# Designing a minibinder against a DUF3168 domain-containing protein

The target is a DUF3168 domain-containing protein.

Target sequence: MSIKELIFQTISDMELNIPVSYGFSDDTDFPKIVYFHVHTTEKRLSDKRKIKHHVYQLNFYDLVPHDLDSSEILQKIQNSLDDTKLNTGSWQEVIDVDADRKETQFMYFLEIYS

Starting binder sequence: GQRLFSTDGARFLQSPDRIIRVRITADEAREVLAAVPNVEVTINEDPDGRVRVNAYIPNDDDAQELLRRIRALPR

Computed backbone of the complex, before any changes:
Amino acid sequence: MSIKELIFQTISDMELNIPVSYGFSDDTDFPKIVYFHVHTTEKRLSDKRKIKHHVYQLNFYDLVPHDLDSSEILQKIQNSLDDTKLNTGSWQEVIDVDADRKETQFMYFLEIYS
Amino acid sequence: GQRLFSTDGARFLQSPDRIIRVRITADEAREVLAAVPNVEVTINEDPDGRVRVNAYIPNDDDAQELLRRIRALPR
Repeated sequence: MSIKELIFQTISDMELNIPVSYGFSDDTDFPKIVYFHVHTTEKRLSDKRKIKHHVYQLNFYDLVPHDLDSSEILQKIQNSLDDTKLNTGSWQEVIDVDADRKETQFMYFLEIYS
Repeated sequence: GQRLFSTDGARFLQSPDRIIRVRITADEAREVLAAVPNVEVTINEDPDGRVRVNAYIPNDDDAQELLRRIRALPR
């Protein structure tokens, strides 16, 4: 199972009833999850042996704010990923303001390491 | 182990970095960012003359003040 497939399967198995997409989403409903590949590093162990390390990012989008310390949904997502062979960083909050419409979207992102 | 030590108690008090993003005019950006003069920002100009502002604000009071100023812009 590839890392891309593992991430998708891990989130899907949570049965959150939240759409999950790779790369981008055309979905206008919230909340939603989008994840994507950030970069890959290879380390040579010997002349013929290499190890790949992938970094992915998972974005959780919503129209309401979530507390980074106590949000049940954010903790469940991170814990489910950490229960696999993956490792996660810390959640980060992005507040995206549309000044013309006076509308705000909240994005929470998490780095995922293989 | 020492490699697992926290750098000090201050790290346990910090929230993760917060990013506020908005696309406004350059004059508006100068006005709202005056309220948060010590905050790391990136500013990129779009073809229509507006700027995309990313403000990296770990302090809740600065974040609320910046959001308040953006909301108060005339529209």

Every structure and every change in binding described here is a computed prediction, not a measurement.

## Trial 1: I20Y and R75A

Binder I20, on strand 1, rests against target I95. Binder R75, the last residue, touches target A99 and K102 and forms a salt bridge with D100. Are I20Y and R75A likely to harm binding?

Result: Yes, severely. No reliable bound structure is predicted, so the starting design remains the running best. Tyrosine may crowd the interface and alanine cannot form the bridge, but either replacement could be responsible.

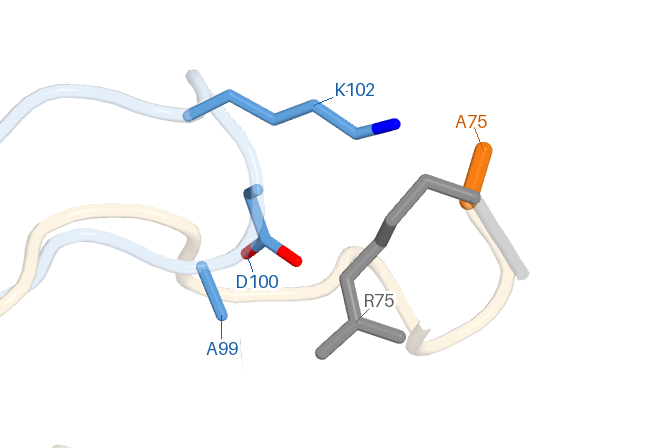
R75A overlaid on the earlier pose, with the old side chain gray, the new one orange and target A99, D100 and K102 blue. These views use one predicted model apiece and draw its polar contacts as dashes; a bond that most other predictions lack is treated as absent in the text.

## Trial 2: R21Q and R75L

On strand 1, binder R21 touches target V94, forms a salt bridge with D96 and shares backbone hydrogen bonds with I95 and V97. Binder R75 pairs with target D100. What happens to binding with R21Q and R75L?

Result: Predicted binding falls sharply, and both replacements are dropped. The binder finds no convincing position, plausibly because two target aspartates lose positive partners.

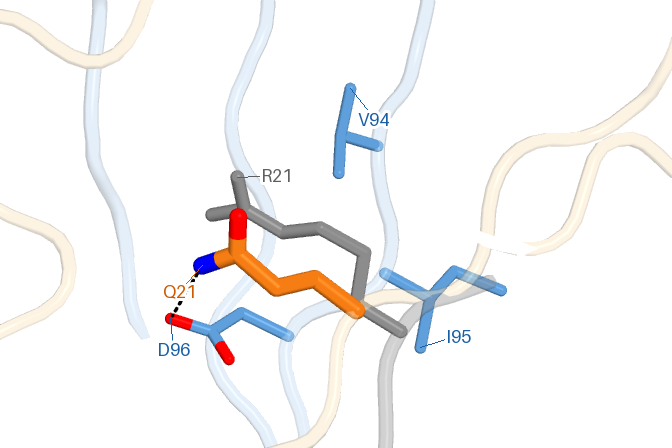
R21Q beside target V94, I95 and D96.

## Trial 3: R21M and L73F

R21M replaces the arginine paired with target D96, and L73F a loop residue that grazes target K102. Is this variant a gain, a loss or neutral for binding?

Result: A large predicted loss, leaving the running best unchanged. No dependable complex emerges. Methionine is long but uncharged, which suggests that length alone is insufficient, although L73F may contribute.

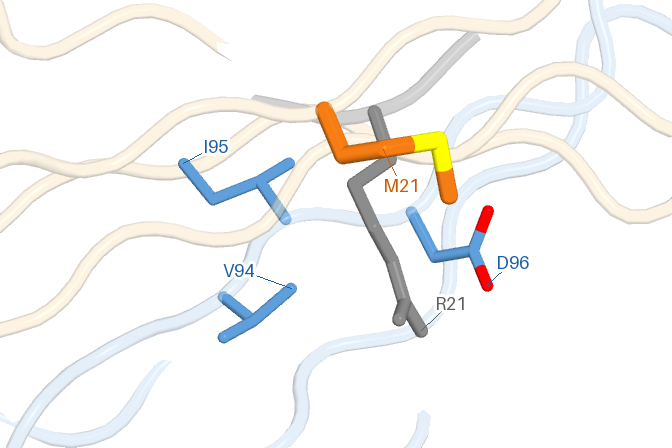
R21M overlaid on the earlier pose, near target V94, I95 and D96.

## Trial 4: I20T and V22Q

Binder I20 and V22 lie on one face of strand 1, against target I95 and V97 respectively. What do I20T and V22Q do to the strength of the complex?

Result: They are predicted to weaken it greatly and are discarded. The binder cannot be placed reliably. Polar side chains probably make poor partners for this hydrophobic patch.

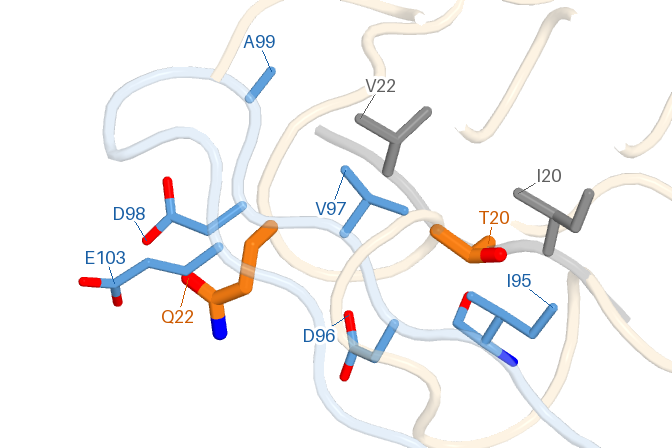
I20T and V22Q overlaid on the earlier pose, with target I95, V97 and their neighbours.

## Trial 5: S15G and I57V

Binder S15 and I57 sit in loops, neither in regular contact with the target. Would you expect S15G and I57V to hurt the interaction?

Result: No, they are predicted to help, and this variant becomes the running best. Neither new residue makes a lasting target contact. The binder shifts, and its R21 stops packing against target D96 but keeps the salt bridge. These contacts do not explain the gain.

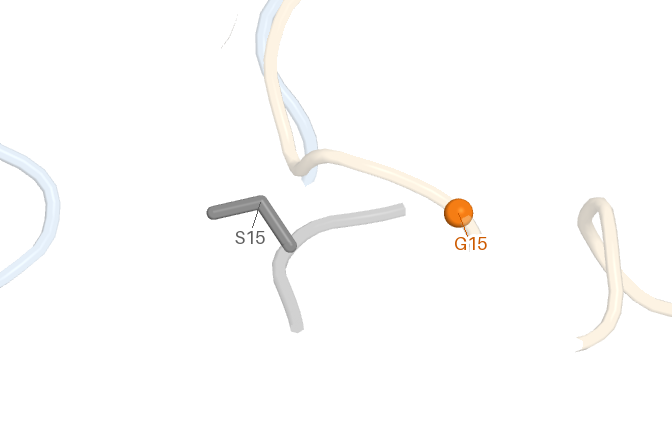
S15G with the old binder overlaid on the new pose, and no target residue near enough to draw.

## Trial 6: R18K and I20V

Binder R18, on strand 1, forms a salt bridge with target E93 and, like binder I20, leans on target I95. Are R18K and I20V likely to harm binding?

Result: Yes, predicted binding is weaker, and the running best stands. The new lysine only grazes target E93, and the valine only grazes I95. The binder moves, bringing its R11 against target V38 and its F12 against target V94 and M107. Charge and hydrophobicity are preserved, so the shorter side chains may simply lack reach.

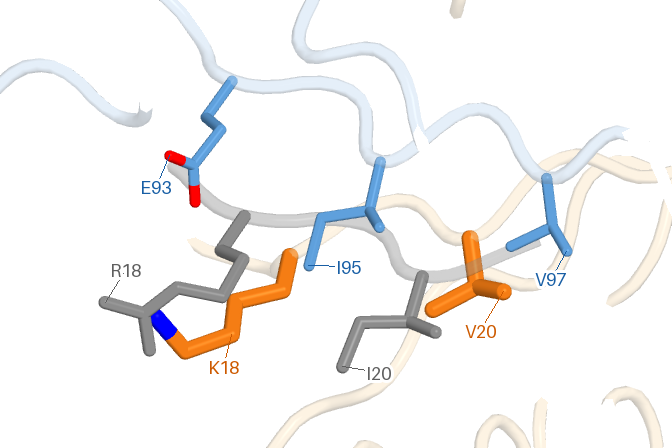
R18K and I20V with target E93, I95 and V97.

## Trial 7: L4F, S6F and I20L

In binder helix 1, L4 has no regular target partner and S6 brushes target Q57. Binder I20 covers target I95. How does binding respond to L4F, S6F and I20L?

Result: It is predicted to drop steeply, and all three are discarded. No trustworthy bound arrangement is found. Leucine's different branching may fit poorly, or the added rings may disturb the helix or its placement.

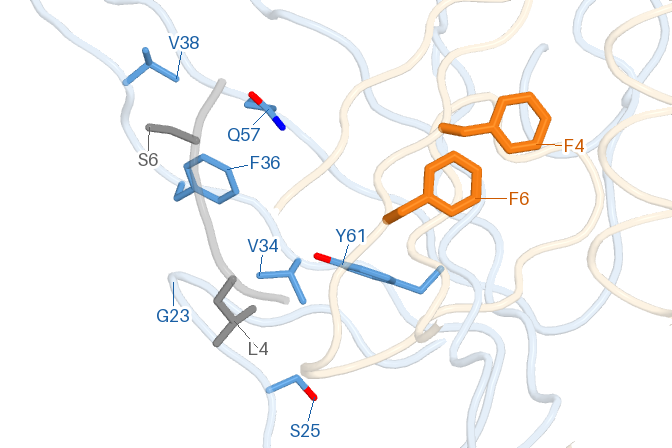
L4F and S6F overlaid on the earlier pose, with target residues including F36, V38 and Q57.

## Trial 8: L4F and F5V

Binder L4 makes no lasting target contact, while its helix neighbour F5 lightly touches target F36, Q57 and N59. Would you label L4F with F5V a gain, a loss or neutral?

Result: A predicted loss, so neither is kept. The binder shifts and its V5 meets target L63, while its F4 finds no steady partner. The contacts offer no clear cause.

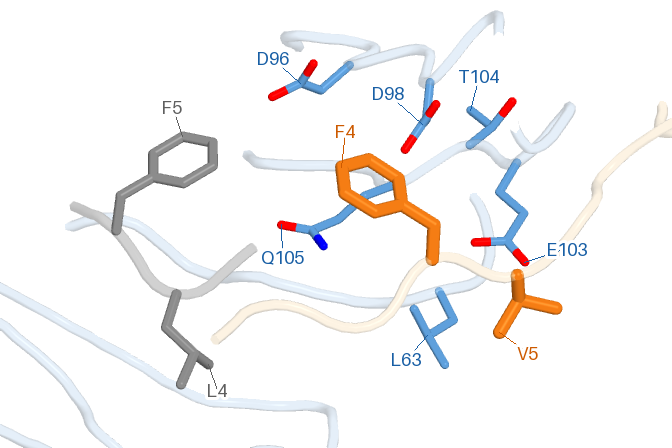
F5V and L4F with the old binder overlaid on the new pose, among target residues including L63, D96 and Q105.

## Trial 9: R3Q and R21Y

Binder R3, in helix 1, has no consistent target contact. Binder R21 still touches target V94 and pairs with D96. How do R3Q and R21Y affect the strength of the complex?

Result: The modelled complex is much weaker, and the running best stays. The binder has no credible docking position. As with glutamine and methionine, lost charge at position 21 is a likely cause, though it is not isolated.

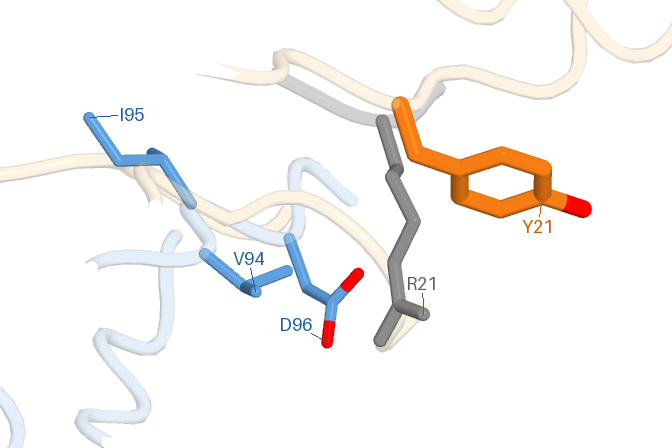
R21Y overlaid on the earlier pose, beside target V94, I95 and D96.

## Trial 10: D17R and I43V

Binder D17, in the loop before strand 1, shares a backbone hydrogen bond with target E93. Binder I43, on strand 2, has no regular target partner. Could you say whether D17R and I43V are likely to hurt the interaction?

Result: They are expected to help, and both join the running best. In a shifted pose, binder R17 keeps the backbone bond, lies against target L68 and forms a salt bridge with D69. A long, positive side chain probably suits this acidic neighbourhood better than aspartate, though I43V may also contribute.

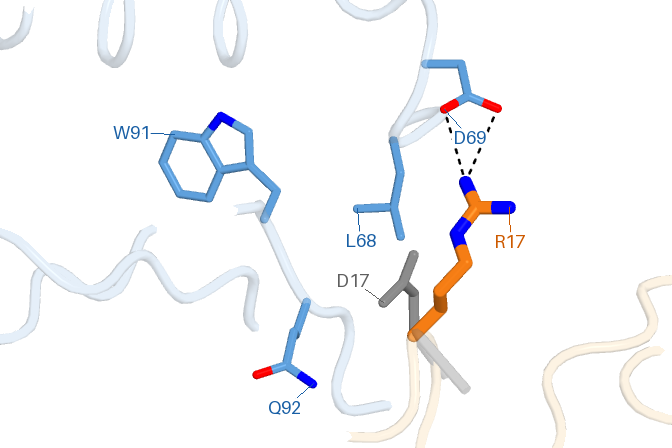
D17R with target L68, D69, W91 and Q92.

## Trial 11: R21K and L73Y

Binder R21 pairs with target D96, and binder L73 brushes target K102. Are R21K and L73Y likely to be harmful?

Result: Yes, the predicted harm is large, and neither is retained. Binder K21 keeps the backbone bonds and touches target V94 and D96, but forms no salt bridge. Binder Y73 has no steady partner. As the binder shifts, its I19 meets target V94, its R71 loses a hydrogen bond to target K102, and its R75 loses packing against target D100 and K102. Position 21 may need arginine's broad guanidinium group as well as its charge, although L73Y could account for the loosened tail.

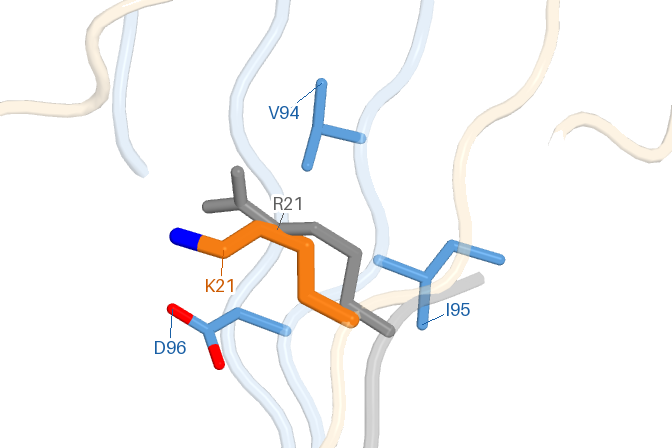
R21K beside target V94, I95 and D96.

## Trial 12: I19S, I24K and R71N

On binder strand 1, I19 shares backbone bonds with target E93 and I95, and I24 grazes target A99. Binder R71, in helix 3, makes a backbone hydrogen bond to target K102. What happens to binding if I19S, I24K and R71N are introduced?

Result: Computed binding decreases greatly, so the running best holds. Those backbone bonds survive, and binder K24 meets target A99 and pairs with D100. The pose shifts, setting binder R11 against target V38 and binder F12 against target V94 and F109. However, binder R18, R21 and V22 lose their packing against target I95, V94 and V97 respectively, which probably outweighs the additions.

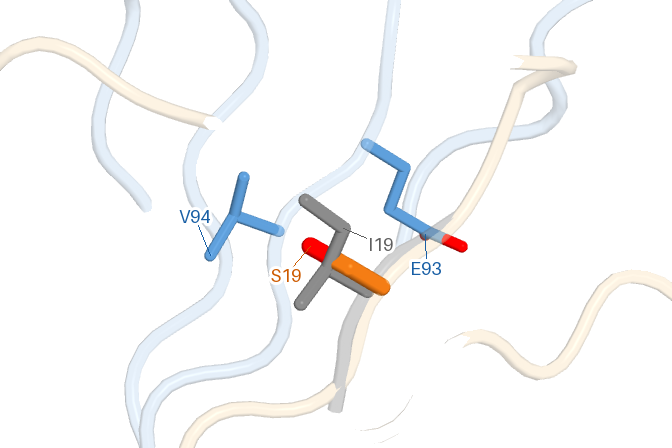
I19S with target E93 and V94.

## Trial 13: R17D and V32I

Binder R17 engages target L68, D69 and the backbone of E93. Binder V32, in helix 2, makes no lasting target contact. Is R17D with V32I a gain, a loss or neutral?

Result: A large predicted loss, and both are rejected. Binder D17 only brushes target E93, and binder I32 finds no steady partner. The shifted binder gains packing of its I19 against target V94 and its R21 against target D96. Losing the bridge to target D69, perhaps with added repulsion, is the likeliest cause and agrees with trial 10.

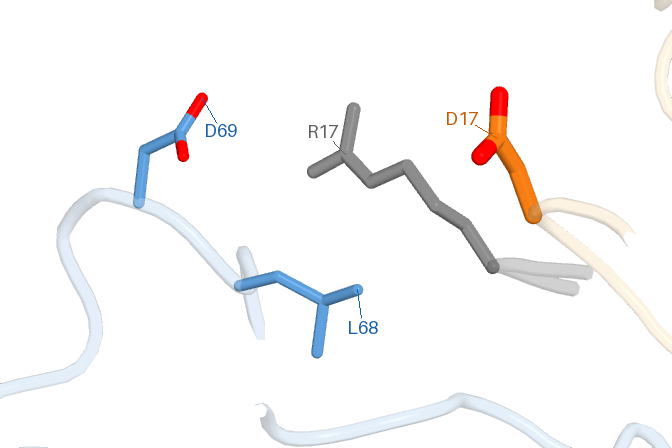
R17D with target L68 and D69.

## Trial 14: I19T, V53I and R71L

Binder I19 makes backbone bonds to target E93 and I95, as binder R71 does to target K102. Binder V53, on strand 3, has no consistent target contact. What do I19T, V53I and R71L do to the complex?

Result: They are predicted to strengthen it, and all three enter the running best. The pose shifts with those bonds intact, and binder L71 now also nestles against target K102. Binder I53 gains no regular partner. Leucine may suit the lysine's hydrocarbon stem while removing a like charge, but no single replacement can take the credit.

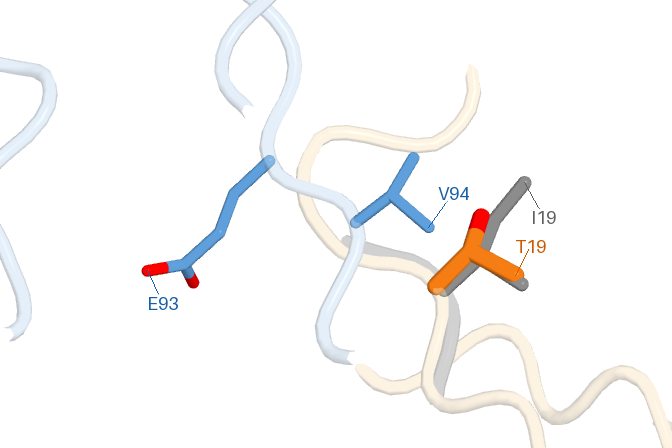
I19T with target E93 and V94.

## Trial 15: S6L, R17G and R18A

Binder S6 now has no steady partner on the target. Binder R17 and R18 form salt bridges with target D69 and E93 and touch L68 and I95. Do you think S6L, R17G and R18A will hurt the interaction?

Result: Yes, they are expected to, and the running best is unchanged. In the shifted pose, binder L6 grazes target M107 and binder T19 meets target V94. Binder G17 brushes target E93, and binder A18 rests against it. Both salt bridges and the arginines' hydrophobic contacts are gone, which probably explains the decline.

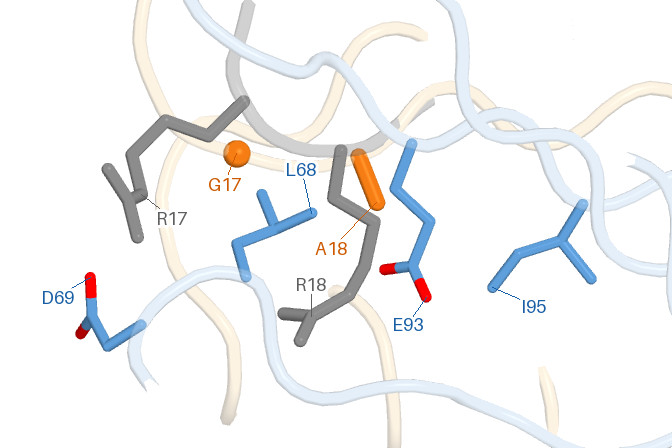
R17G and R18A with target L68, D69, E93 and I95.

## Trial 16: F12M and R18Y

Binder F12, in helix 1, lacks a regular target contact, while binder R18 pairs with target E93 and touches I95. Are F12M and R18Y likely to harm binding?

Result: Yes, predicted binding is far weaker, and neither is kept. Binder Y18 lies against target E93 without the bridge or the I95 packing, and binder M12 has no steady partner. The pose shifts, and binder R75 gains a hydrogen bond to the backbone of target A99. Like lysine and alanine, tyrosine seems unable to do both of arginine's jobs, though F12M may matter too.

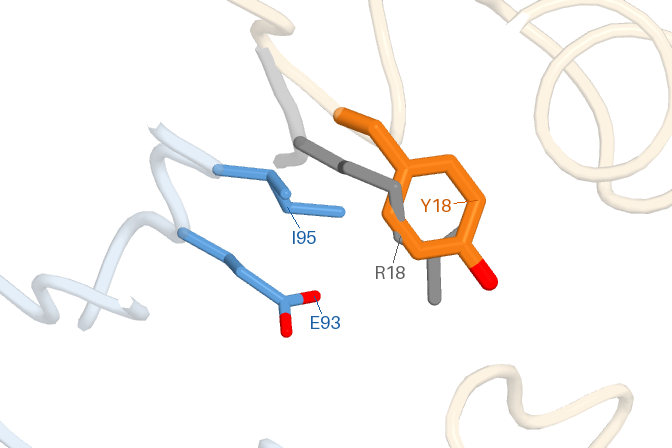
R18Y with target E93 and I95.

## The best design

The overall best comes from trial 14 and carries S15G, D17R, I19T, I43V, V53I, I57V and R71L. It is predicted to bind far better than the starting design, with a confidently modelled interface.

Final binder sequence: GQRLFSTDGARFLQGPRRTIRVRITADEAREVLAAVPNVEVTVNEDPDGRVRINAYVPNDDDAQELLRRILALPR

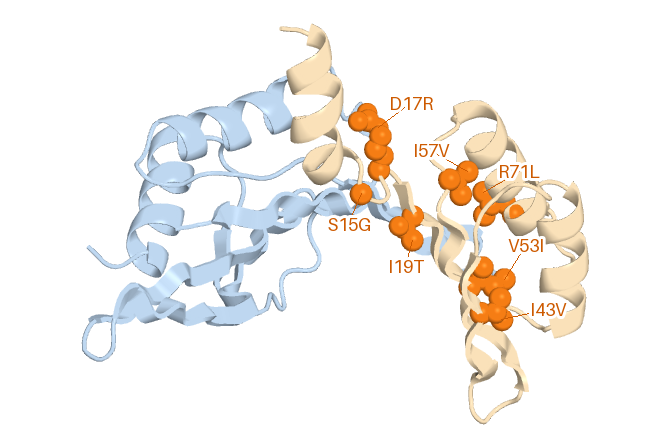
The whole final complex, with the target pale blue, the binder pale orange and side chains that differ from the start as orange spheres.

## What this target wants from a binder

The predictions favor a binder strand that pairs with the target's strand, through backbone bonds from binder positions 19 and 21 to target E93, I95 and V97. Threonine is accepted at binder position 19. Hydrophobic side chains cover this pairing: binder I20 and L67 on target I95, and binder V22 and I70 on target V97. Binder L71 adds packing against target K102.

Around that core, the predictions favor arginines facing acidic residues: binder R17 with target D69, R18 with E93, R21 with D96, and both R50 and R75 with D100. Most also lay their long side chains against a hydrophobic neighbour.

They disfavor aspartate or glycine at binder position 17, replacing R18, R21 or R75, and polar residues at 20 and 22. Even variants with conservative replacements, such as lysine at 18 or 21 and valine or leucine at 20, fare worse, as do all those that alter helix 1. Because replacements always come in groups, these preferences are inferences from recurring patterns.